Q: Start with the two chains. What is the binder facing, and how does it sit?
The target, an Apple domain-containing protein from Sordariales: MLLPTLILFFLTLAQAAPSFNFLGIRNLSPADSRRIPSPVQATPVMASSAPECTHGAPASQQGPNATAYPIDGYTKVIPLDNATVSYGVRREWEGSHYVSGPHYLGAGHLTDPYAAFKCQYTCNAEDSCRAYFIQYVSVNTEDEHAECTLYDALLQPEMLVAIANTTIGGGGYDKLCNGTTSELV
The starting binder, a 71-residue helical minibinder: MLTLADVLEFVGDPEEAQIFARSIANVARERGVSEATIQRYVDEFERHLAAGDDEQMARALLEFHRFVQSQ

A: The first two helices do most of the work. On helix 1, Glu9 hydrogen-bonds to the target's Tyr114, and Phe10 lies against Tyr114 and Phe117, with Leu2 in the leading loop also against Phe117. On helix 2, Glu16 pairs with Lys118 and Glu30 with Lys175, both as salt bridges. Between them, Ile19, Phe20 and Ser23 line up along Tyr121, while Arg22, Ser23 and Asn26 hydrogen-bond around Asn124, Ala125 and Asp127. So the target offers greasy aromatic rings flanked by two positive charges. No assay stands behind any of this: the structures are computed, and a model predicts every effect on binding.

Q: Take Ser23Ala first. Ser23, mid-helix 2, touches Tyr121 and Asn124 and hydrogen-bonds to Asn124. Is this candidate likely to gain or lose affinity?

A: It is predicted to lose affinity, so the template stays as it is. Ala23 still rests against Tyr121 and Asn124, and reaches Ala125 in a shifted pose, but alanine has no hydroxyl. The lost hydrogen bond to Asn124 is the likely reason.

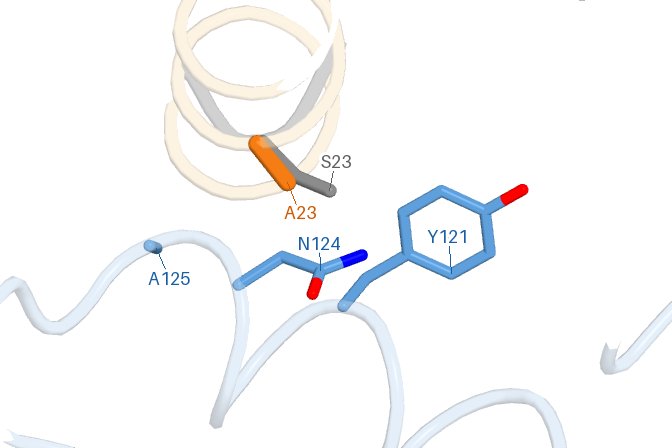
Ser23Ala beside target residues Tyr121, Asn124 and Ala125, with the old side chain gray, the new one orange, the target's residues blue, and the old binder laid onto the new pose. These views use one predicted model apiece and draw its polar contacts as dashes; the text goes by what most predictions agree on, which may be fewer bonds.

Q: Next, three mutations together: Glu16Met, Glu30Ala and Gln69Leu. Glu16 and Glu30 hold the salt bridges to Lys118 and Lys175; Gln69, on helix 4, only grazes Asp72. How do they alter the interaction?

A: The interaction is predicted to be greatly diminished, and the template is kept. The model finds no reliable placement for this candidate, so its new contacts can't be read. Losing two negative charges that face lysines probably matters, though the trio can't be separated.

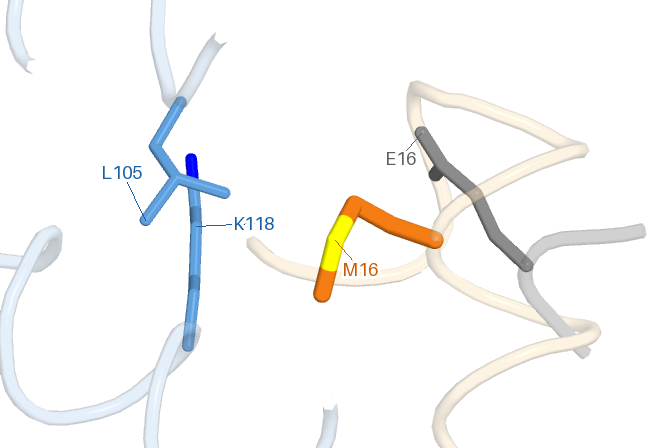
Glu16Met beside target residues Leu105 and Lys118.

Q: Before I put Glu9Tyr, Ser23Ile and Val27Ile on the order sheet, tell me: do they hurt binding? Glu9 hydrogen-bonds to Tyr114, Ser23 to Asn124, and Val27, one turn further along helix 2, just brushes Asn124.

A: Yes, binding is expected to suffer badly, and the template is unchanged. Again the predicted pose is unreliable. Tyrosine lacks glutamate's charge, and isoleucine can't hydrogen-bond through its side chain as serine does, so lost polar contacts are a plausible cause. Which mutation weighs most is unknown.

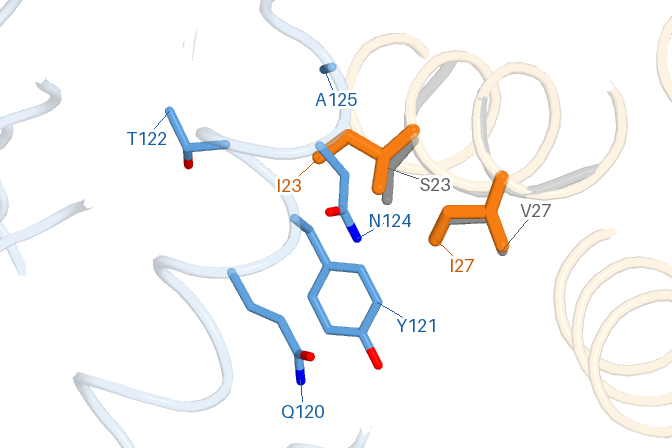
Ser23Ile and Val27Ile near target residues Gln120, Tyr121, Thr122, Asn124 and Ala125, with the variant laid onto the earlier design's pose.

Q: Would Leu2Ile, Asp6Val and Met57Thr compromise the hold? Leu2 touches Phe117; Asp6, early in helix 1, and Met57, on helix 4, have no steady contact with the target.

A: Unlikely; the hold is predicted to tighten, and this candidate becomes the new template. Ile2 stays on Phe117, and Val6 now lies against Tyr69 and Phe117. The pose shifts, so Phe10 trades Tyr114 for Tyr121, and Glu9 no longer rests on Tyr114. Thr57 still touches nothing. The likeliest help is a greasy side chain replacing a charged one beside aromatic rings, but the three were tried only together.

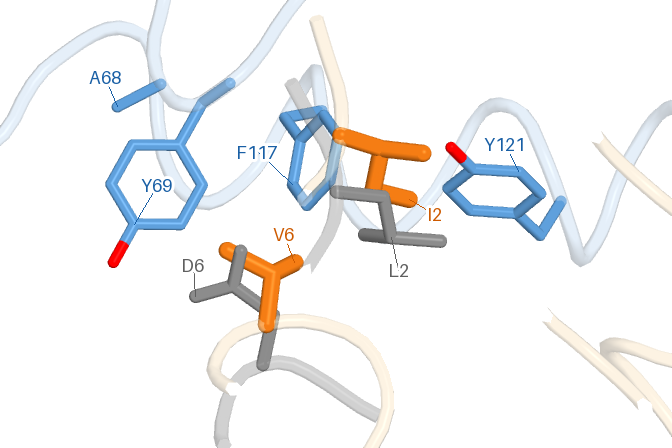
Leu2Ile and Asp6Val beside target residues Ala68, Tyr69, Phe117 and Tyr121.

Q: On that template, is binding gained or reduced with Phe20Ala, Asn26Arg and Glu30Gln, all on helix 2? Phe20 lies on Tyr121. Asn26 hydrogen-bonds to Asp127 and the backbone of Asn124. Glu30 pairs with Lys175, and its backbone now hydrogen-bonds to Asn178.

A: Reduced, by a wide margin in the prediction, so the template stands. No trustworthy pose emerges. The set removes an aromatic ring, a small polar group and a negative charge at once; any of these could contribute, and the candidate can't say which.

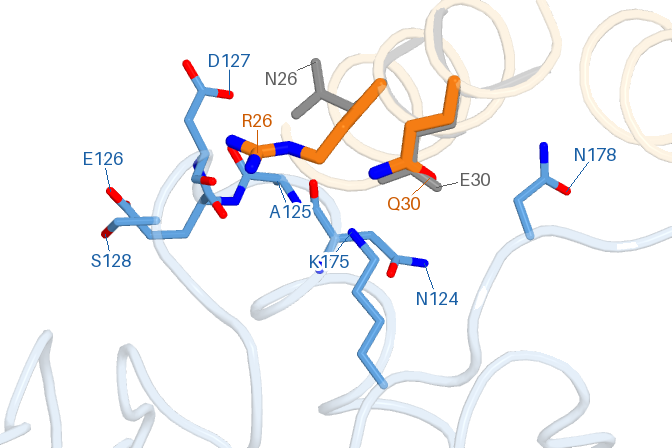
Asn26Arg and Glu30Gln near target residues Asn124, Ala125, Glu126, Asp127, Ser128, Lys175 and Asn178, with the variant laid onto the earlier design's pose.

Q: Phe20Tyr is a gentler change: the ring stays and gains a hydroxyl. Phe20 rests on Tyr121. After this mutation, how well does the binder bind?

A: Probably much less well than before, and the template is retained. Tyr20 still lies against Tyr121, but the pose moves and Arg22 loses a salt bridge to Asp127. The extra polar group may sit poorly in a greasy contact, although the contact itself survives and the size of the drop isn't fully explained.

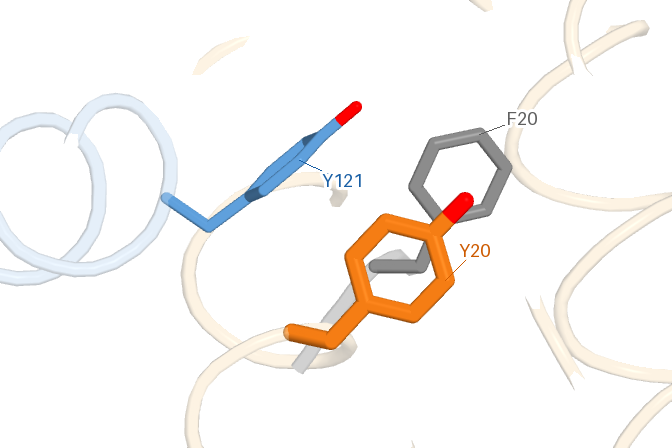
Phe20Tyr beside target residue Tyr121.

Q: Now Glu16Met, Val27Leu and Glu30Asp. Glu16 pairs with Lys118, Val27 rests on Asn124, and Glu30 has its salt bridge to Lys175 and backbone hydrogen bond to Asn178. Likely to gain or lose affinity?

A: Likely to lose a great deal of it, so the template doesn't change. Met16 still touches Lys118 but can't pair with its charge. Leu27 and Asp30 have no steady contact. Ile19 gains Tyr121 and Thr122, while Arg22 loses its bonds to Ala125's backbone and Asp127. Aspartate keeps the charge on a shorter side chain, which may be why Lys175 is lost.

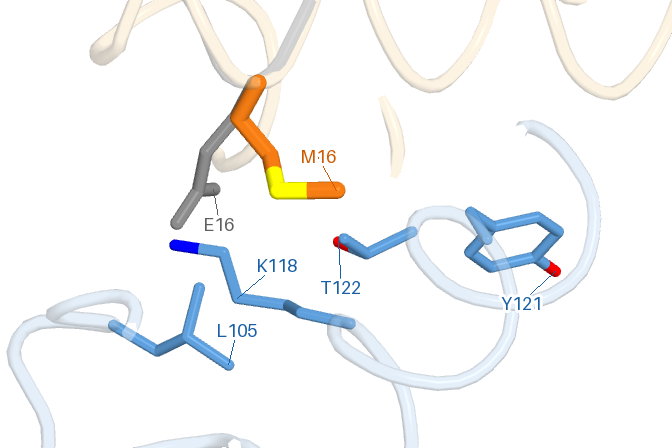
Glu16Met near target residues Leu105, Lys118, Tyr121 and Thr122, with the old binder laid onto the new pose.

Q: How does Ala28Gly alter the interaction? Ala28 is on helix 2 but makes no steady contact with the target.

A: The interaction is predicted to be enhanced, and this candidate becomes the template. Gly28 makes no contact either, and nothing else at the interface changes. The contacts don't explain the gain, which is surprising given that glycine usually makes a helix more flexible.

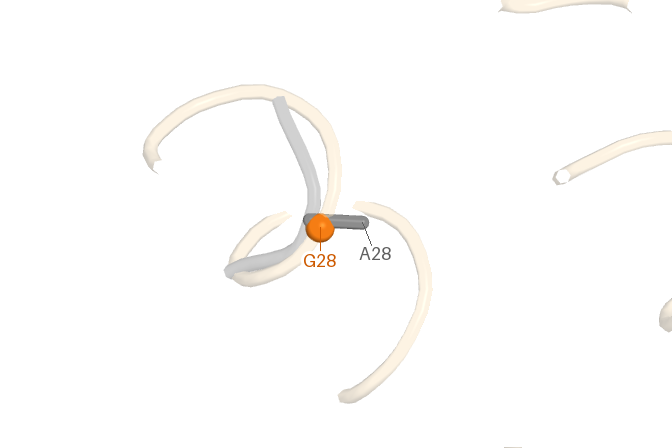
Ala28Gly on helix 2, with no target residue close enough to be drawn.

Q: Before ordering Phe10Val, Glu16Gln and Ile19Leu: do they hurt binding? Phe10 rests on Phe117, Lys118 and Tyr121, Glu16 pairs with Lys118, and Ile19 skims Tyr121, Thr122 and Ala125.

A: Yes, severely, by the prediction, and the template holds its place. Val10 only grazes Phe117 and Tyr121, Gln16 touches Lys118 without a salt bridge, and Leu19 behaves much like Ile19. Glu30's backbone also loses Asn178. Glutamine is nearly glutamate's size but neutral, so the missing charge is a reasonable suspect, alongside the smaller side chain at 10.

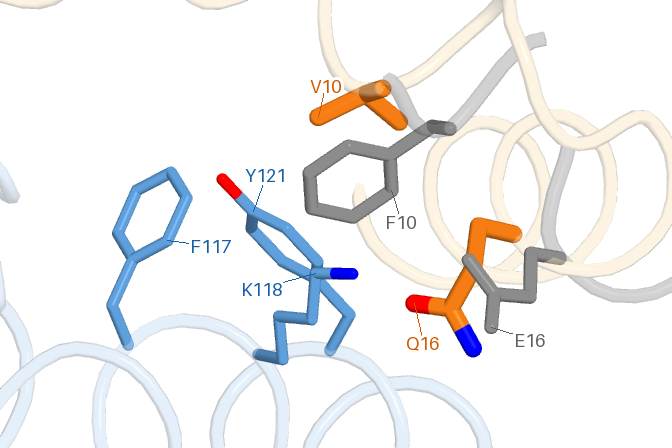
Phe10Val and Glu16Gln beside target residues Phe117, Lys118 and Tyr121.

Q: Would Met1Gln, Pro14Asp and Glu16Gly compromise the hold? Met1 grazes Thr67 and Pro70, Pro14 at the start of helix 2 touches nothing steadily, and Glu16 pairs with Lys118.

A: Yes, the hold is expected to weaken greatly, and the template remains. None of the three new residues keeps a steady contact, the pose shifts, and Glu30's backbone loses Asn178. Glycine has no side chain to reach Lys118, so the lost salt bridge probably contributes, though the other two changes can't be ruled out.

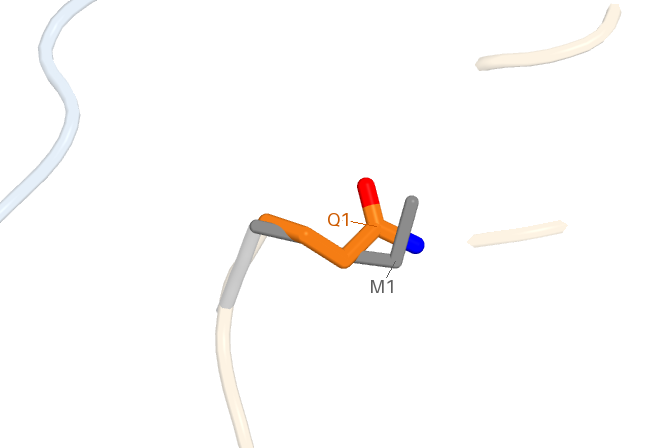
Met1Gln in the leading loop, with the old binder laid onto the new pose and no target residue close enough to be drawn.

Q: Is binding gained or reduced with Ile24Ala on helix 2, plus Glu63Ala and Arg66Asn on helix 4? None of the old residues has steady contact with the target.

A: Gained, according to the prediction, and this candidate becomes the template. The new residues don't touch the target either. Elsewhere, Ile19 and His65 now rest on Tyr121, while Glu30's backbone gives up Asn178. Fuller cover over Tyr121 may help, but how these mutations bring it about isn't clear, nor which one matters.

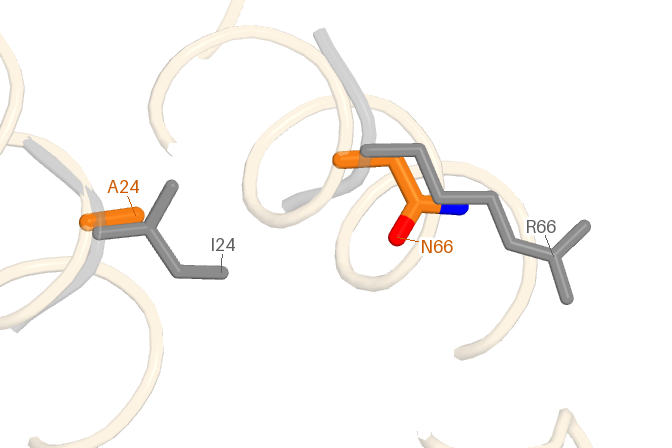
Ile24Ala and Arg66Asn, with no target residue close enough to be drawn.

Q: Phe20Tyr again, now on this newer template, where Phe20 still lies against Tyr121. How well does the binder bind after it?

A: Probably less well than before, though the predicted drop is smaller than on the earlier template. The template stays. Tyr20 keeps its place on Tyr121 in a shifted pose, so the listed contacts don't account for the loss. A polar hydroxyl in a greasy spot remains a possible reason.

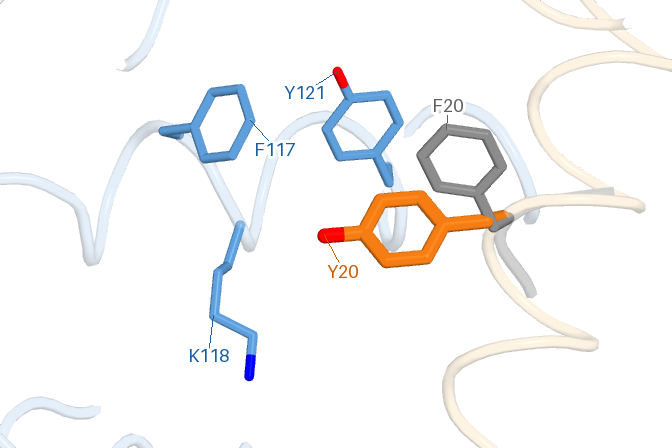
Phe20Tyr near target residues Phe117, Lys118 and Tyr121.

Q: Phe10Ile alone, then. Phe10 touches Phe117, Lys118 and Tyr121. Does affinity go up or down?

A: Likely neither; affinity is predicted to hold about level, and the template is not replaced. That is notable, because Ile10 only skims Phe117, the pose shifts, Glu9 loses its hydrogen bond to Tyr114, and His65 leaves Tyr121. The contacts suggest a loss that the prediction doesn't show. Isoleucine is at least still greasy.

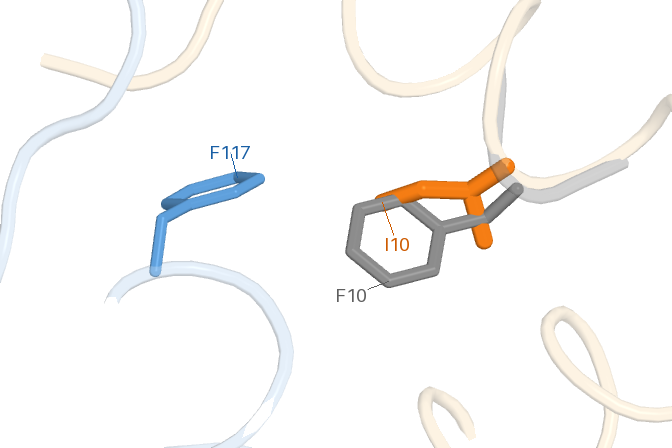
Phe10Ile beside target residue Phe117, with the old binder laid onto the new pose.

Q: How do Phe20Val, Arg22Tyr and Glu30Asp alter the interaction? Phe20 rests on Tyr121, Arg22 on Ala125, and Glu30 pairs with Lys175.

A: It is predicted to be strongly diminished, and the template is kept. Val20 still touches Tyr121, Tyr22 only grazes Ala125, and Asp30 brushes Asn178 without pairing with Lys175. As before, aspartate's shorter reach may cost the salt bridge, but the three changes aren't separated.

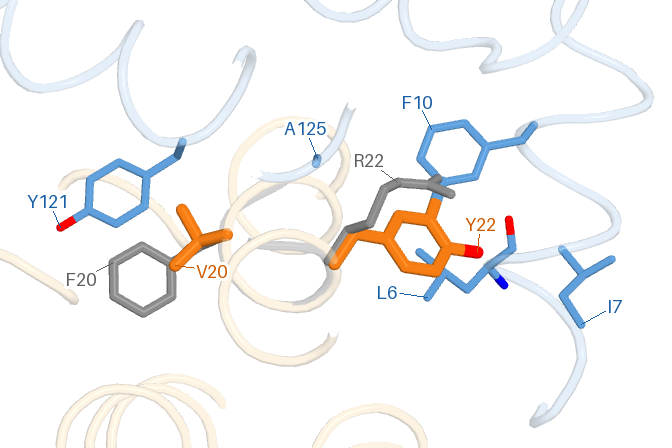
Arg22Tyr and Phe20Val near target residues Tyr121 and Ala125, with the old binder laid onto the new pose.

Q: And Arg22Tyr, Ser23Asp and Glu30Gln: do they hurt binding? Arg22 lies on Ala125, Ser23 touches Tyr121 and hydrogen-bonds to Asn124, and Glu30 pairs with Lys175.

A: Yes, binding is expected to suffer heavily, so the template stands. The model offers no dependable pose. Glutamine can't supply the charge that faces Lys175, which is one likely factor among three.

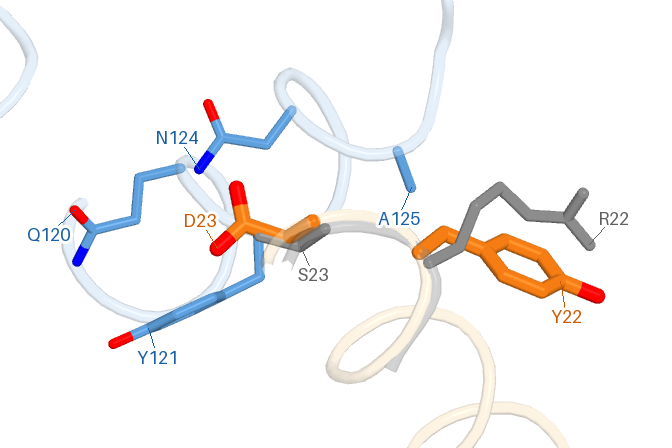
Arg22Tyr and Ser23Asp near target residues Gln120, Tyr121, Asn124 and Ala125, with the variant laid onto the earlier design's pose.

Q: Which design is the overall best, then?

A: The template from the Ile24Ala, Glu63Ala and Arg66Asn candidate, which also carries Leu2Ile, Asp6Val, Met57Thr and Ala28Gly. It is predicted to bind far better than the starting design.
The final binder: MITLAVVLEFVGDPEEAQIFARSAANVGRERGVSEATIQRYVDEFERHLAAGDDEQTARALLAFHNFVQSQ

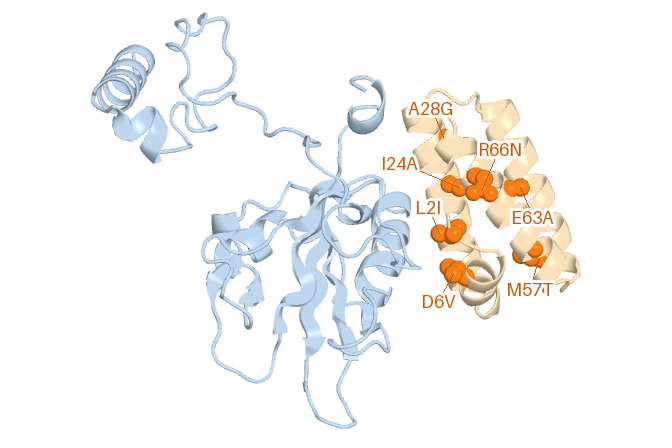
The whole final complex, with the target pale blue, the binder pale orange, and side chains that differ from the start shown as orange spheres.

Q: So what does this target want from a binder?

A: The predictions favor glutamate at 16 and 30, facing Lys118 and Lys175. Every replacement tried there, whether neutral or shorter, came in a candidate that fell far behind, though always with other mutations. Against Tyr121 they favor phenylalanine at 20: tyrosine alone loses twice. Serine at 23 is favored for its hydroxyl near Asn124, since alanine alone does worse. Greasy side chains at 2 and 6 suit Phe117 and Tyr69, with the credit shared. Position 10 also sits in this greasy patch, but isoleucine alone does about as well as phenylalanine there. Keeping Asn26 and Arg22 looks prudent, on evidence from grouped changes only.

What to avoid is stripping negative charge from in front of the lysines, or adding a hydroxyl at 20. Positions away from the target deserve attention too: Ala28Gly helps in the predictions without touching it, for reasons the contacts don't reveal.